# Design review: a minibinder against UPF0102 protein Dpo_7c01680

A loop tryptophan marks one end of the site on this target, the UPF0102 protein Dpo_7c01680 from Desulfobacteraceae. From there the surface runs across a strand edge to a helix. All structures and binding effects described here are predicted by computation, and none is measured in a laboratory.

Target sequence: MTQYRKQLGRSGEQEAVRHLIESGYTIVETNYTTRFAEIDIIAATQDCLVFVEVKARTSLKKGLPKEAVHAAKQHKIIQAARQFLKTQPSTAWRHIRFDVMEIFFEPAQTRINHIPHAFHIG

Starting binder, 74 residues: MNLEELVESFSKKEKEQLKNLFKQMQGKMGYKKAVKALEINLKYMENYEKKEKYLEQMKKDKEYFKEFVKLILQ

Predicted structure:
């Protein structure tokens, strides 16, 4: 990953965290790293634990959200999430969710597209 | 800045947000993980830059941070 892409990713993650907090989520963990994958953000809302993949872009192209995470990466993220859940009491969370957040850095403003339930276990 | 002054530097709304966060996380994940969540979410509160030195000092001193948490939860 180029230095430009790394900086873009970090800025996107900061914007995603801010958006989630403003929307009433609690941030549980950031950049949770396992041998399978890195989960960008782990957040909570009520009884739901949410694993969030952040995609940062400078493009104004529309119609990309459904293709944000390939099946192979989905599997790796699910494996990383299972590892996180093993550190939790088995009754801690009634629901788990996998979201994607697209961050568009546009000249006039930053735009956020939060896609809840972007993919599922199984 | 002493501990009481630091606690008072958070607005009433900010204190309420921190209380709700800690109670929820402690019930779900236990005390240690609730403290970690509090640390992460503090970085995104208003005026964090003005408080950063004092908050970073607290992370190095476990007893000081425990007292901060206790006072915030009052």
């Amino acid at each position: 990953m180029t230095q430009y892409r790394k900086q873009l990713g970090r800025s996107g993650e900061q914007e995603a965290v801010r958006h989630l907090i403003e929307s009433g989520y609690t941030i549980v963990e950031t950049n949770y790293t396992t041998r399978f994958a890195e989960i960008d953000i782990i957040a909570a809302t009520q009884d739901c634990l949410v694993f969030v993949e952040v995609k940062a872009r400078t493009s104004l192209k529309k119609g990309l959200p459904k293709e944000a995470v390939h099946a192979a990466k989905q599997h790796k993220i699910i494996q990383a999430a299972r590892q996180f859940l093993k550190t939790q009491p088995s009754t801690a969370w009634r629901h788990i969710r996998f979201d994607v957040m697209e961050i568009f850095f546009e000249p006039a403003q930053t735009r956020i597209n939060h896609i809840p339930h972007a993919f599922h276990i199984g | 800045m002493n501990l009481e002054e630091l606690v008072e530097s958070f607005s009433k709304k900010e204190k309420e947000q921190l209380k709700n966060l800690f109670k929820q996380m402690q019930g779900k994940m236990g005390y240690k993980k609730a403290v970690k969540a509090l640390e992460i979410n503090l970085k995104y509160m208003e005026n964090y830059e003005k408080k950063e030195k004092y908050l970073e000092q607290m992370k190095k001193d476990k007893e000081y941070f425990k007292e901060f948490v206790k006072l915030i939860l009052q």

Each candidate is made from the best design so far, called the template, and is compared with it. Substitutions are always in the binder.

## The tryptophan loop, the strand and the helix

The first candidate changes lysine 28 to tyrosine and tyrosine 44 to leucine. Binder Lys28, in a loop, forms a salt bridge with target Asp47, hydrogen-bonds to the backbone of Ala92 and lies against Trp93. Binder Tyr44, in helix 3, covers target Val17 and Ile21. The pair is predicted to be strongly deleterious. No reliable bound arrangement emerges, and with both ends of the interface altered, neither substitution can be singled out.

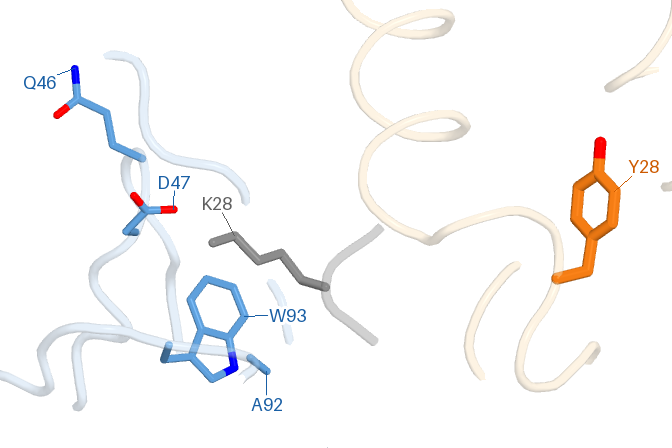
Lysine 28 to tyrosine, overlaid on the template's pose near target Asp47, Ala92 and Trp93, with the old side chain gray, the new one orange and target residues blue. In every panel, a dashed line is a polar contact in that particular model; the discussion ignores those that don't recur across predictions.

Isoleucine 40 to threonine alters a helix 3 residue that rests on Ile27 of the target strand. Predicted affinity falls. Threonine still reaches Ile27, but its smaller, more polar side chain is probably a poorer partner for that hydrocarbon surface.

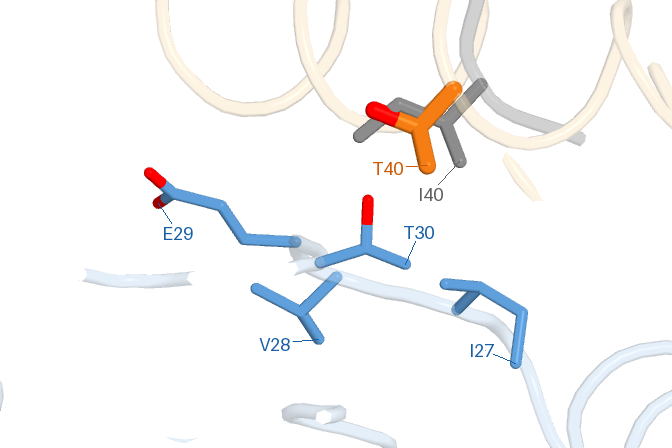
Isoleucine 40 to threonine, beside target Ile27, Val28 and Glu29.

Methionine 29 to histidine replaces a loop residue nestled against target Val28, Gln88 and Trp93. The substitution is predicted to be damaging. Histidine meets target Phe84 and hydrogen-bonds to Gln88, and binder Gln24 gains contacts. However, binder Met25 leaves target Thr26, and binder Lys28 loses its salt bridge and backbone hydrogen bond. The rearrangement seems to cost more than it returns.

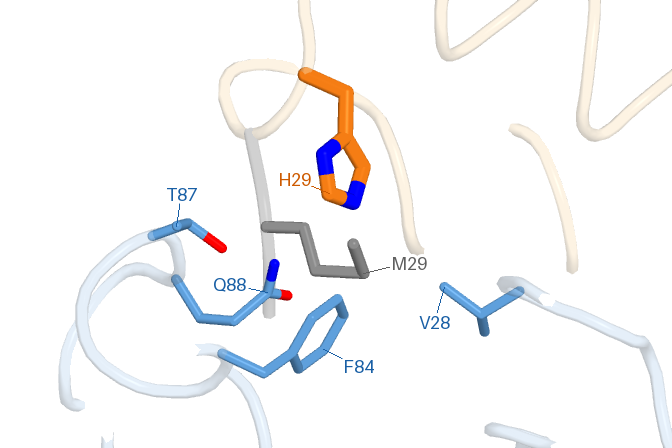
Methionine 29 to histidine, with the old binder overlaid on the new pose near target Val28, Phe84 and Gln88.

The next candidate combines leucine 21 to valine, in helix 2 against target Thr26, with tyrosine 44 to glutamine, over target Val17 and Ile21. Predicted affinity falls sharply. Both new residues keep those partners, but binder Lys28 loses its backbone hydrogen bond and binder Met29 parts from target Gln88 and Trp93. The two smaller side chains may seat the binder less well, though their effects cannot be separated.

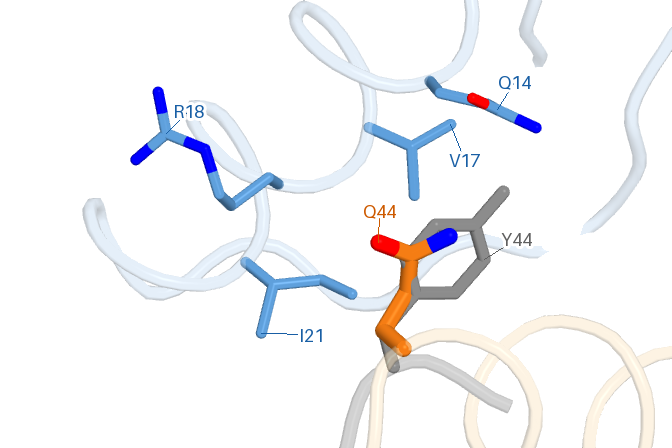
Tyrosine 44 to glutamine, facing target Val17, Arg18 and Ile21.

Tyrosine 44 to arginine changes only the residue covering target Val17 and Ile21. It is predicted to be severely damaging, and the binder cannot be placed with confidence. A plausible cause is the loss of an aromatic ring from a hydrophobic patch, compounded by a positive charge near target Arg18.

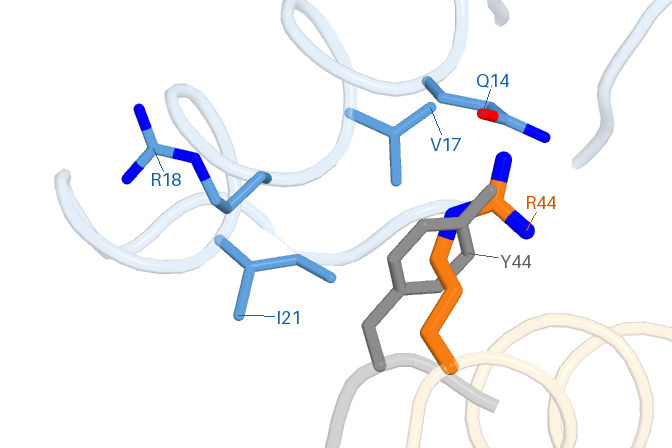
Tyrosine 44 to arginine, with target Gln14, Val17, Arg18 and Ile21.

Methionine 29 to glutamine comes with lysine 33 to leucine. The methionine contacts target Val28, Gln88 and Trp93, while the lysine, in helix 3, only grazes Thr87 and Gln88. Together the substitutions are predicted to be deleterious. The new glutamine hydrogen-bonds to target Gln88 but gives up methionine's packing, and the leucine finds no lasting partner. Lost nonpolar contact at position 29 would fit the histidine result, although this pair does not isolate it.

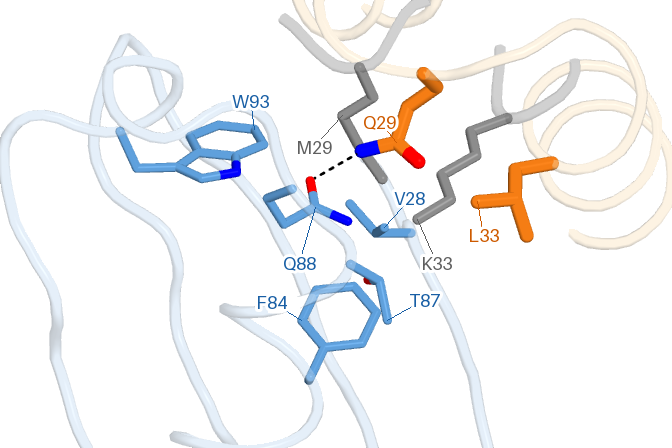
Methionine 29 to glutamine and lysine 33 to leucine, near target Val28, Thr87, Gln88 and Trp93.

Isoleucine 40 to alanine trims the side chain on target Ile27 to a methyl group. Predicted affinity drops. The contact persists, but alanine presumably buries less of Ile27, suggesting that size matters here even when no polar group is introduced.

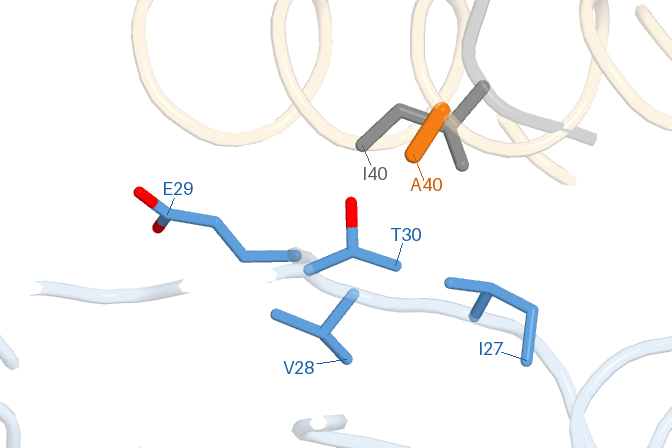
Isoleucine 40 to alanine, beside target Ile27, Val28 and Glu29.

Another candidate changes leucine 21 to glutamate and lysine 28 to phenylalanine. The leucine touches target Thr26, and the lysine engages target Asp47, Ala92 and Trp93. This combination is predicted to be damaging. Glutamate stays on Thr26, phenylalanine only rests against Ala92, and binder Met29 loses target Gln88 and Trp93. A phenyl ring cannot supply lysine's polar bonds, which may explain part of the decline.

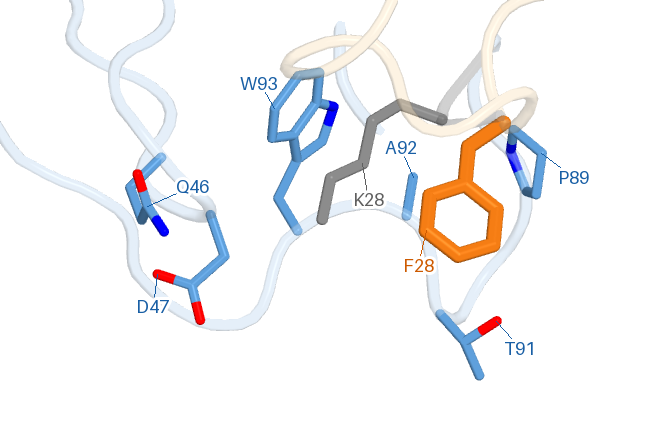
Lysine 28 to phenylalanine, among target Asp47, Pro89, Ala92 and Trp93.

## The strand edge and the surrounding charges

Asparagine 41 to glutamine lengthens a helix 3 residue that lies against target Ile27 and hydrogen-bonds to its backbone. The substitution is predicted to be neutral, and the template is retained. Glutamine loses those contacts and just brushes target Ile21, while binder Met29 picks up target Phe84. Either the hydrogen bond contributes little or the new packing offsets its loss.

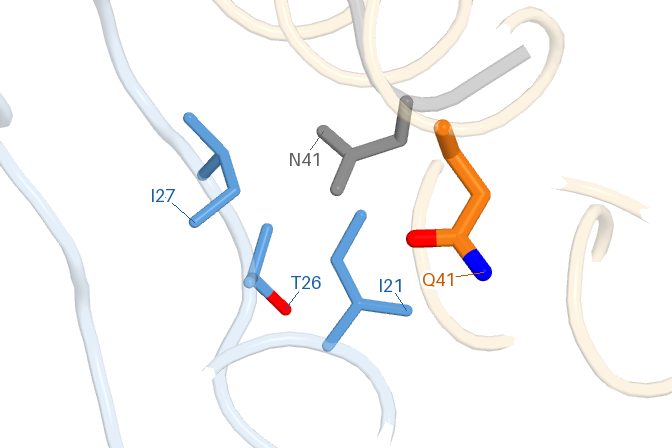
Asparagine 41 to glutamine, near target Ile21, Thr26 and Ile27.

Leucine 21 to histidine and asparagine 41 to methionine alter the partners of target Thr26 and Ile27, respectively. Predicted affinity declines. Histidine keeps Thr26, and the new methionine settles on target Ile21 and Thr26 without the backbone bond. Binder Met25 gains target Ala44, while binder Met29 loses target Gln88. Since the previous candidate tolerates losing that bond, its absence alone is an unconvincing explanation.

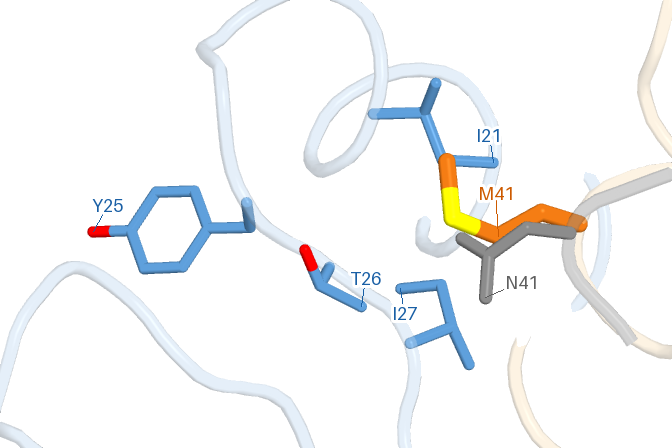
Asparagine 41 to methionine, with target Ile21, Tyr25, Thr26 and Ile27.

Isoleucine 40 to arginine puts a charge at the position resting on target Ile27. It is predicted to be deleterious. Arginine leaves Ile27 for a salt bridge with target Glu29, and that ion pair probably does not repay the lost hydrophobic contact.

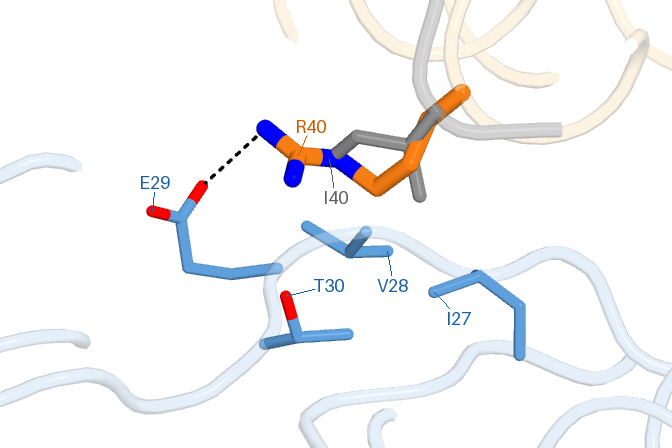
Isoleucine 40 to arginine, beside target Ile27 and Glu29.

Leucine 21 to tyrosine, at target Thr26, is paired with lysine 28 to arginine, at target Asp47, Ala92 and Trp93. Predicted affinity falls. Tyrosine hardly reaches Thr26. Arginine keeps the Ala92 hydrogen bond and the Trp93 contact but touches Asp47 without a salt bridge, so conserving charge does not guarantee the same interactions. Either substitution could be responsible.

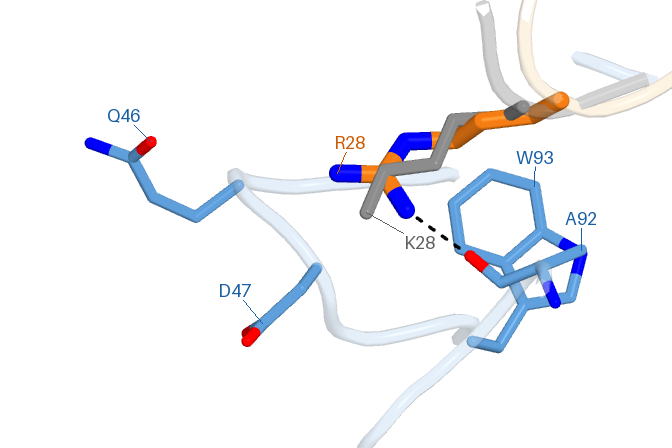
Lysine 28 to arginine, near target Asp47, Ala92 and Trp93.

Tyrosine 44 to glutamate replaces the ring over target Val17 and Ile21 with an acid. The change is predicted to be damaging. Glutamate keeps both contacts and adds a salt bridge to target Arg18. That attraction may be why it fares less badly than arginine, yet it apparently cannot replace the ring's broad surface.

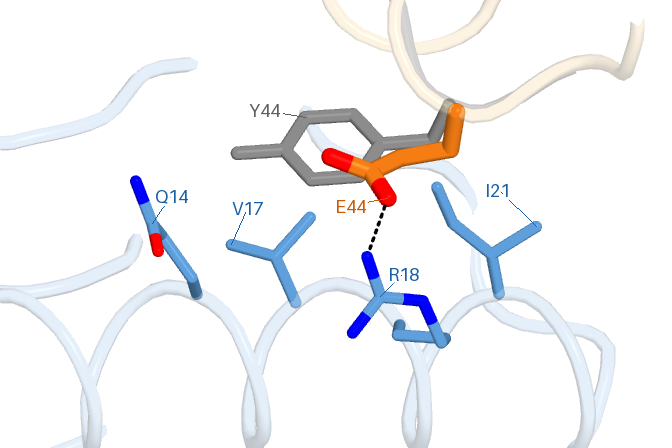
Tyrosine 44 to glutamate, facing target Val17, Arg18 and Ile21.

## Along the target strand from Thr26 to Glu29

The next candidate changes leucine 21 to methionine and glutamine 26 to lysine. The leucine rests on target Thr26, whereas the glutamine, in a loop, has no consistent target partner. The pair is predicted to be beneficial and becomes the template. Methionine stays on Thr26, and the new lysine remains unengaged. Binder Gln24 gains a hydrogen bond to target Thr26, binder Lys28 and Lys33 gain packing against target Ala92 and Thr87, and binder Met29 loses target Gln88. Flexible methionine may let the binder settle differently, but the credit belongs to the pair.

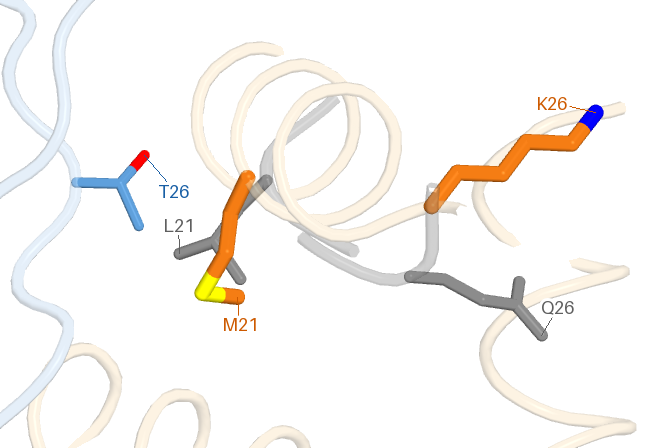
Leucine 21 to methionine and glutamine 26 to lysine, with target Thr26.

Lysine 36 to arginine and isoleucine 40 to threonine both fall in helix 3. In this template the lysine forms a salt bridge with target Glu29, and the isoleucine touches target Ile27 and Glu29. Predicted affinity falls steeply. Arginine holds no stable contact, threonine keeps only Ile27, and binder Lys33 loses both its own bridge to Glu29 and its contact with target Thr87. Releasing Glu29 plausibly adds to the cost already seen for threonine alone.

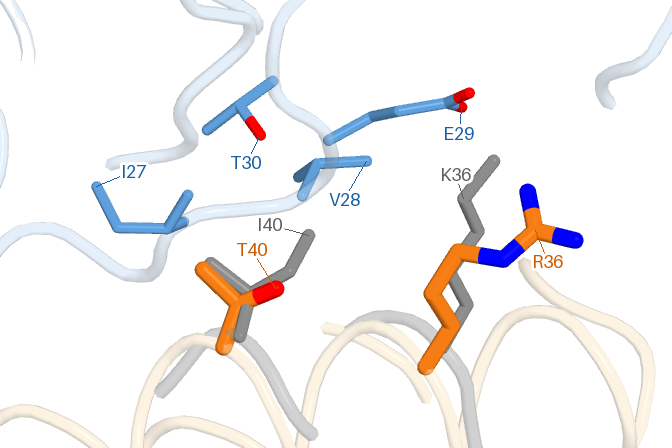
Isoleucine 40 to threonine and lysine 36 to arginine, beside target Ile27, Val28 and Glu29.

Glutamine 24 to alanine is combined with alanine 37 to glutamate. The glutamine, in helix 2, hydrogen-bonds to target Thr26 and touches Ala44, and the alanine, in helix 3, sits on target Val28. The combination is predicted to be highly deleterious, with no dependable bound structure. Removing a hydrogen bond and pressing a charge against valine are both possible causes.

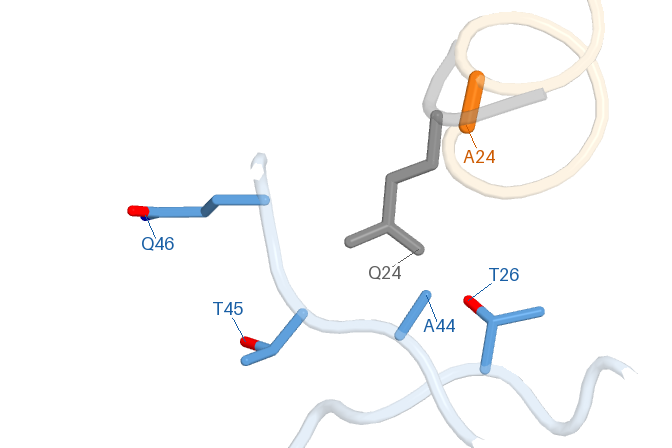
Glutamine 24 to alanine, near target Thr26, Ala44 and Gln46.

Asparagine 20 to valine accompanies lysine 33 to leucine. The asparagine, in helix 2, skims target Thr26, while the lysine pairs with target Glu29 and touches Thr87. The substitutions are predicted to be tolerated, with no clear gain, and are not carried forward. Valine lightly touches target Gly24 and Thr26, and leucine moves onto target Val28, where nonpolar contact may compensate for the salt bridge.

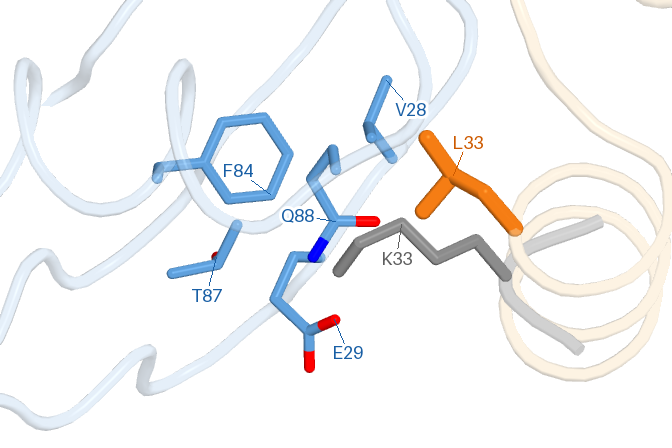
Lysine 33 to leucine, among target Val28, Glu29 and Thr87.

Glutamine 17 to asparagine and methionine 29 to tryptophan come together. The glutamine, in helix 2, makes only glancing contact with target Ile21, and the methionine lies against target Val28 and Trp93. Predicted affinity decreases. Asparagine remains peripheral, while tryptophan keeps Val28 and hydrogen-bonds to target Gln88 but loses Trp93. Helix 3 also sheds packing against target Thr87 and Glu29, perhaps because the bulky ring shifts the binder.

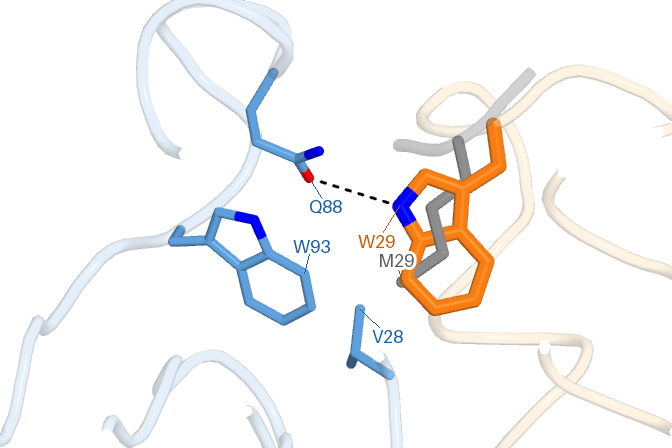
Methionine 29 to tryptophan, with target Val28, Gln88 and Trp93.

Alanine 37 to isoleucine enlarges the side chain on target Val28. Predicted affinity rises, and the candidate becomes the template. Isoleucine keeps the same partner, while binder Met29, Lys33 and Lys36 lose packing against target Val28, Thr87 and Glu29, respectively. These contacts alone do not explain the gain, but isoleucine probably covers the valine more fully.

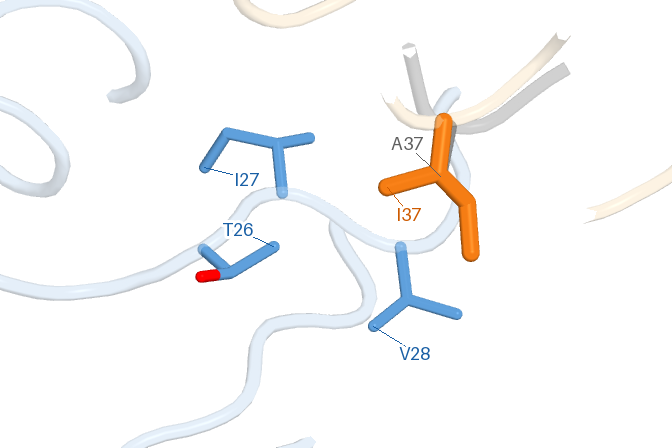
Alanine 37 to isoleucine, beside target Thr26, Ile27 and Val28.

## The whole interface

The best design carries leucine 21 to methionine, glutamine 26 to lysine and alanine 37 to isoleucine. Together they are predicted to be strongly advantageous relative to the start, and the interface is modelled with confidence.

Final sequence: MNLEELVESFSKKEKEQLKNMFKQMKGKMGYKKAVKILEINLKYMENYEKKEKYLEQMKKDKEYFKEFVKLILQ

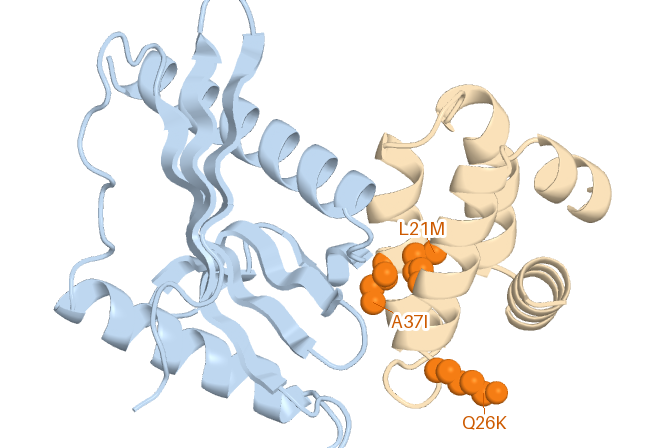
The final complex, with the target pale blue, the binder pale orange and side chains that differ from the start as orange spheres.

The predictions favor hydrophobic cover along the target's strand and helix. The clearest evidence, from single substitutions, supports binder Ile37 on target Val28, binder Ile40 on target Ile27, and binder Tyr44 across target Val17, Arg18 and Ile21. Methionine is also favored at binder position 29, and at position 21 against target Thr26, although Met21 is only tested alongside binder Lys26.

Polar contacts surround this core. Binder Gln24 hydrogen-bonds to target Thr26, and binder Lys28 bonds to the backbone of target Ala92 while lying against Trp93. Both appear worth keeping, though that evidence comes from paired substitutions. Binder Lys33 engages target Glu29 and the Val28 backbone, and binder Asn41 the backbone of target Ile27, yet each is replaced in an earlier candidate with little predicted effect.

The predictions argue against shrinking position 40, placing charge at positions 40 or 44, and trading methionine's packing at position 29 for a hydrogen bond to target Gln88. In these candidates, a new salt bridge or hydrogen bond is not predicted to make up for the hydrophobic contact it displaces.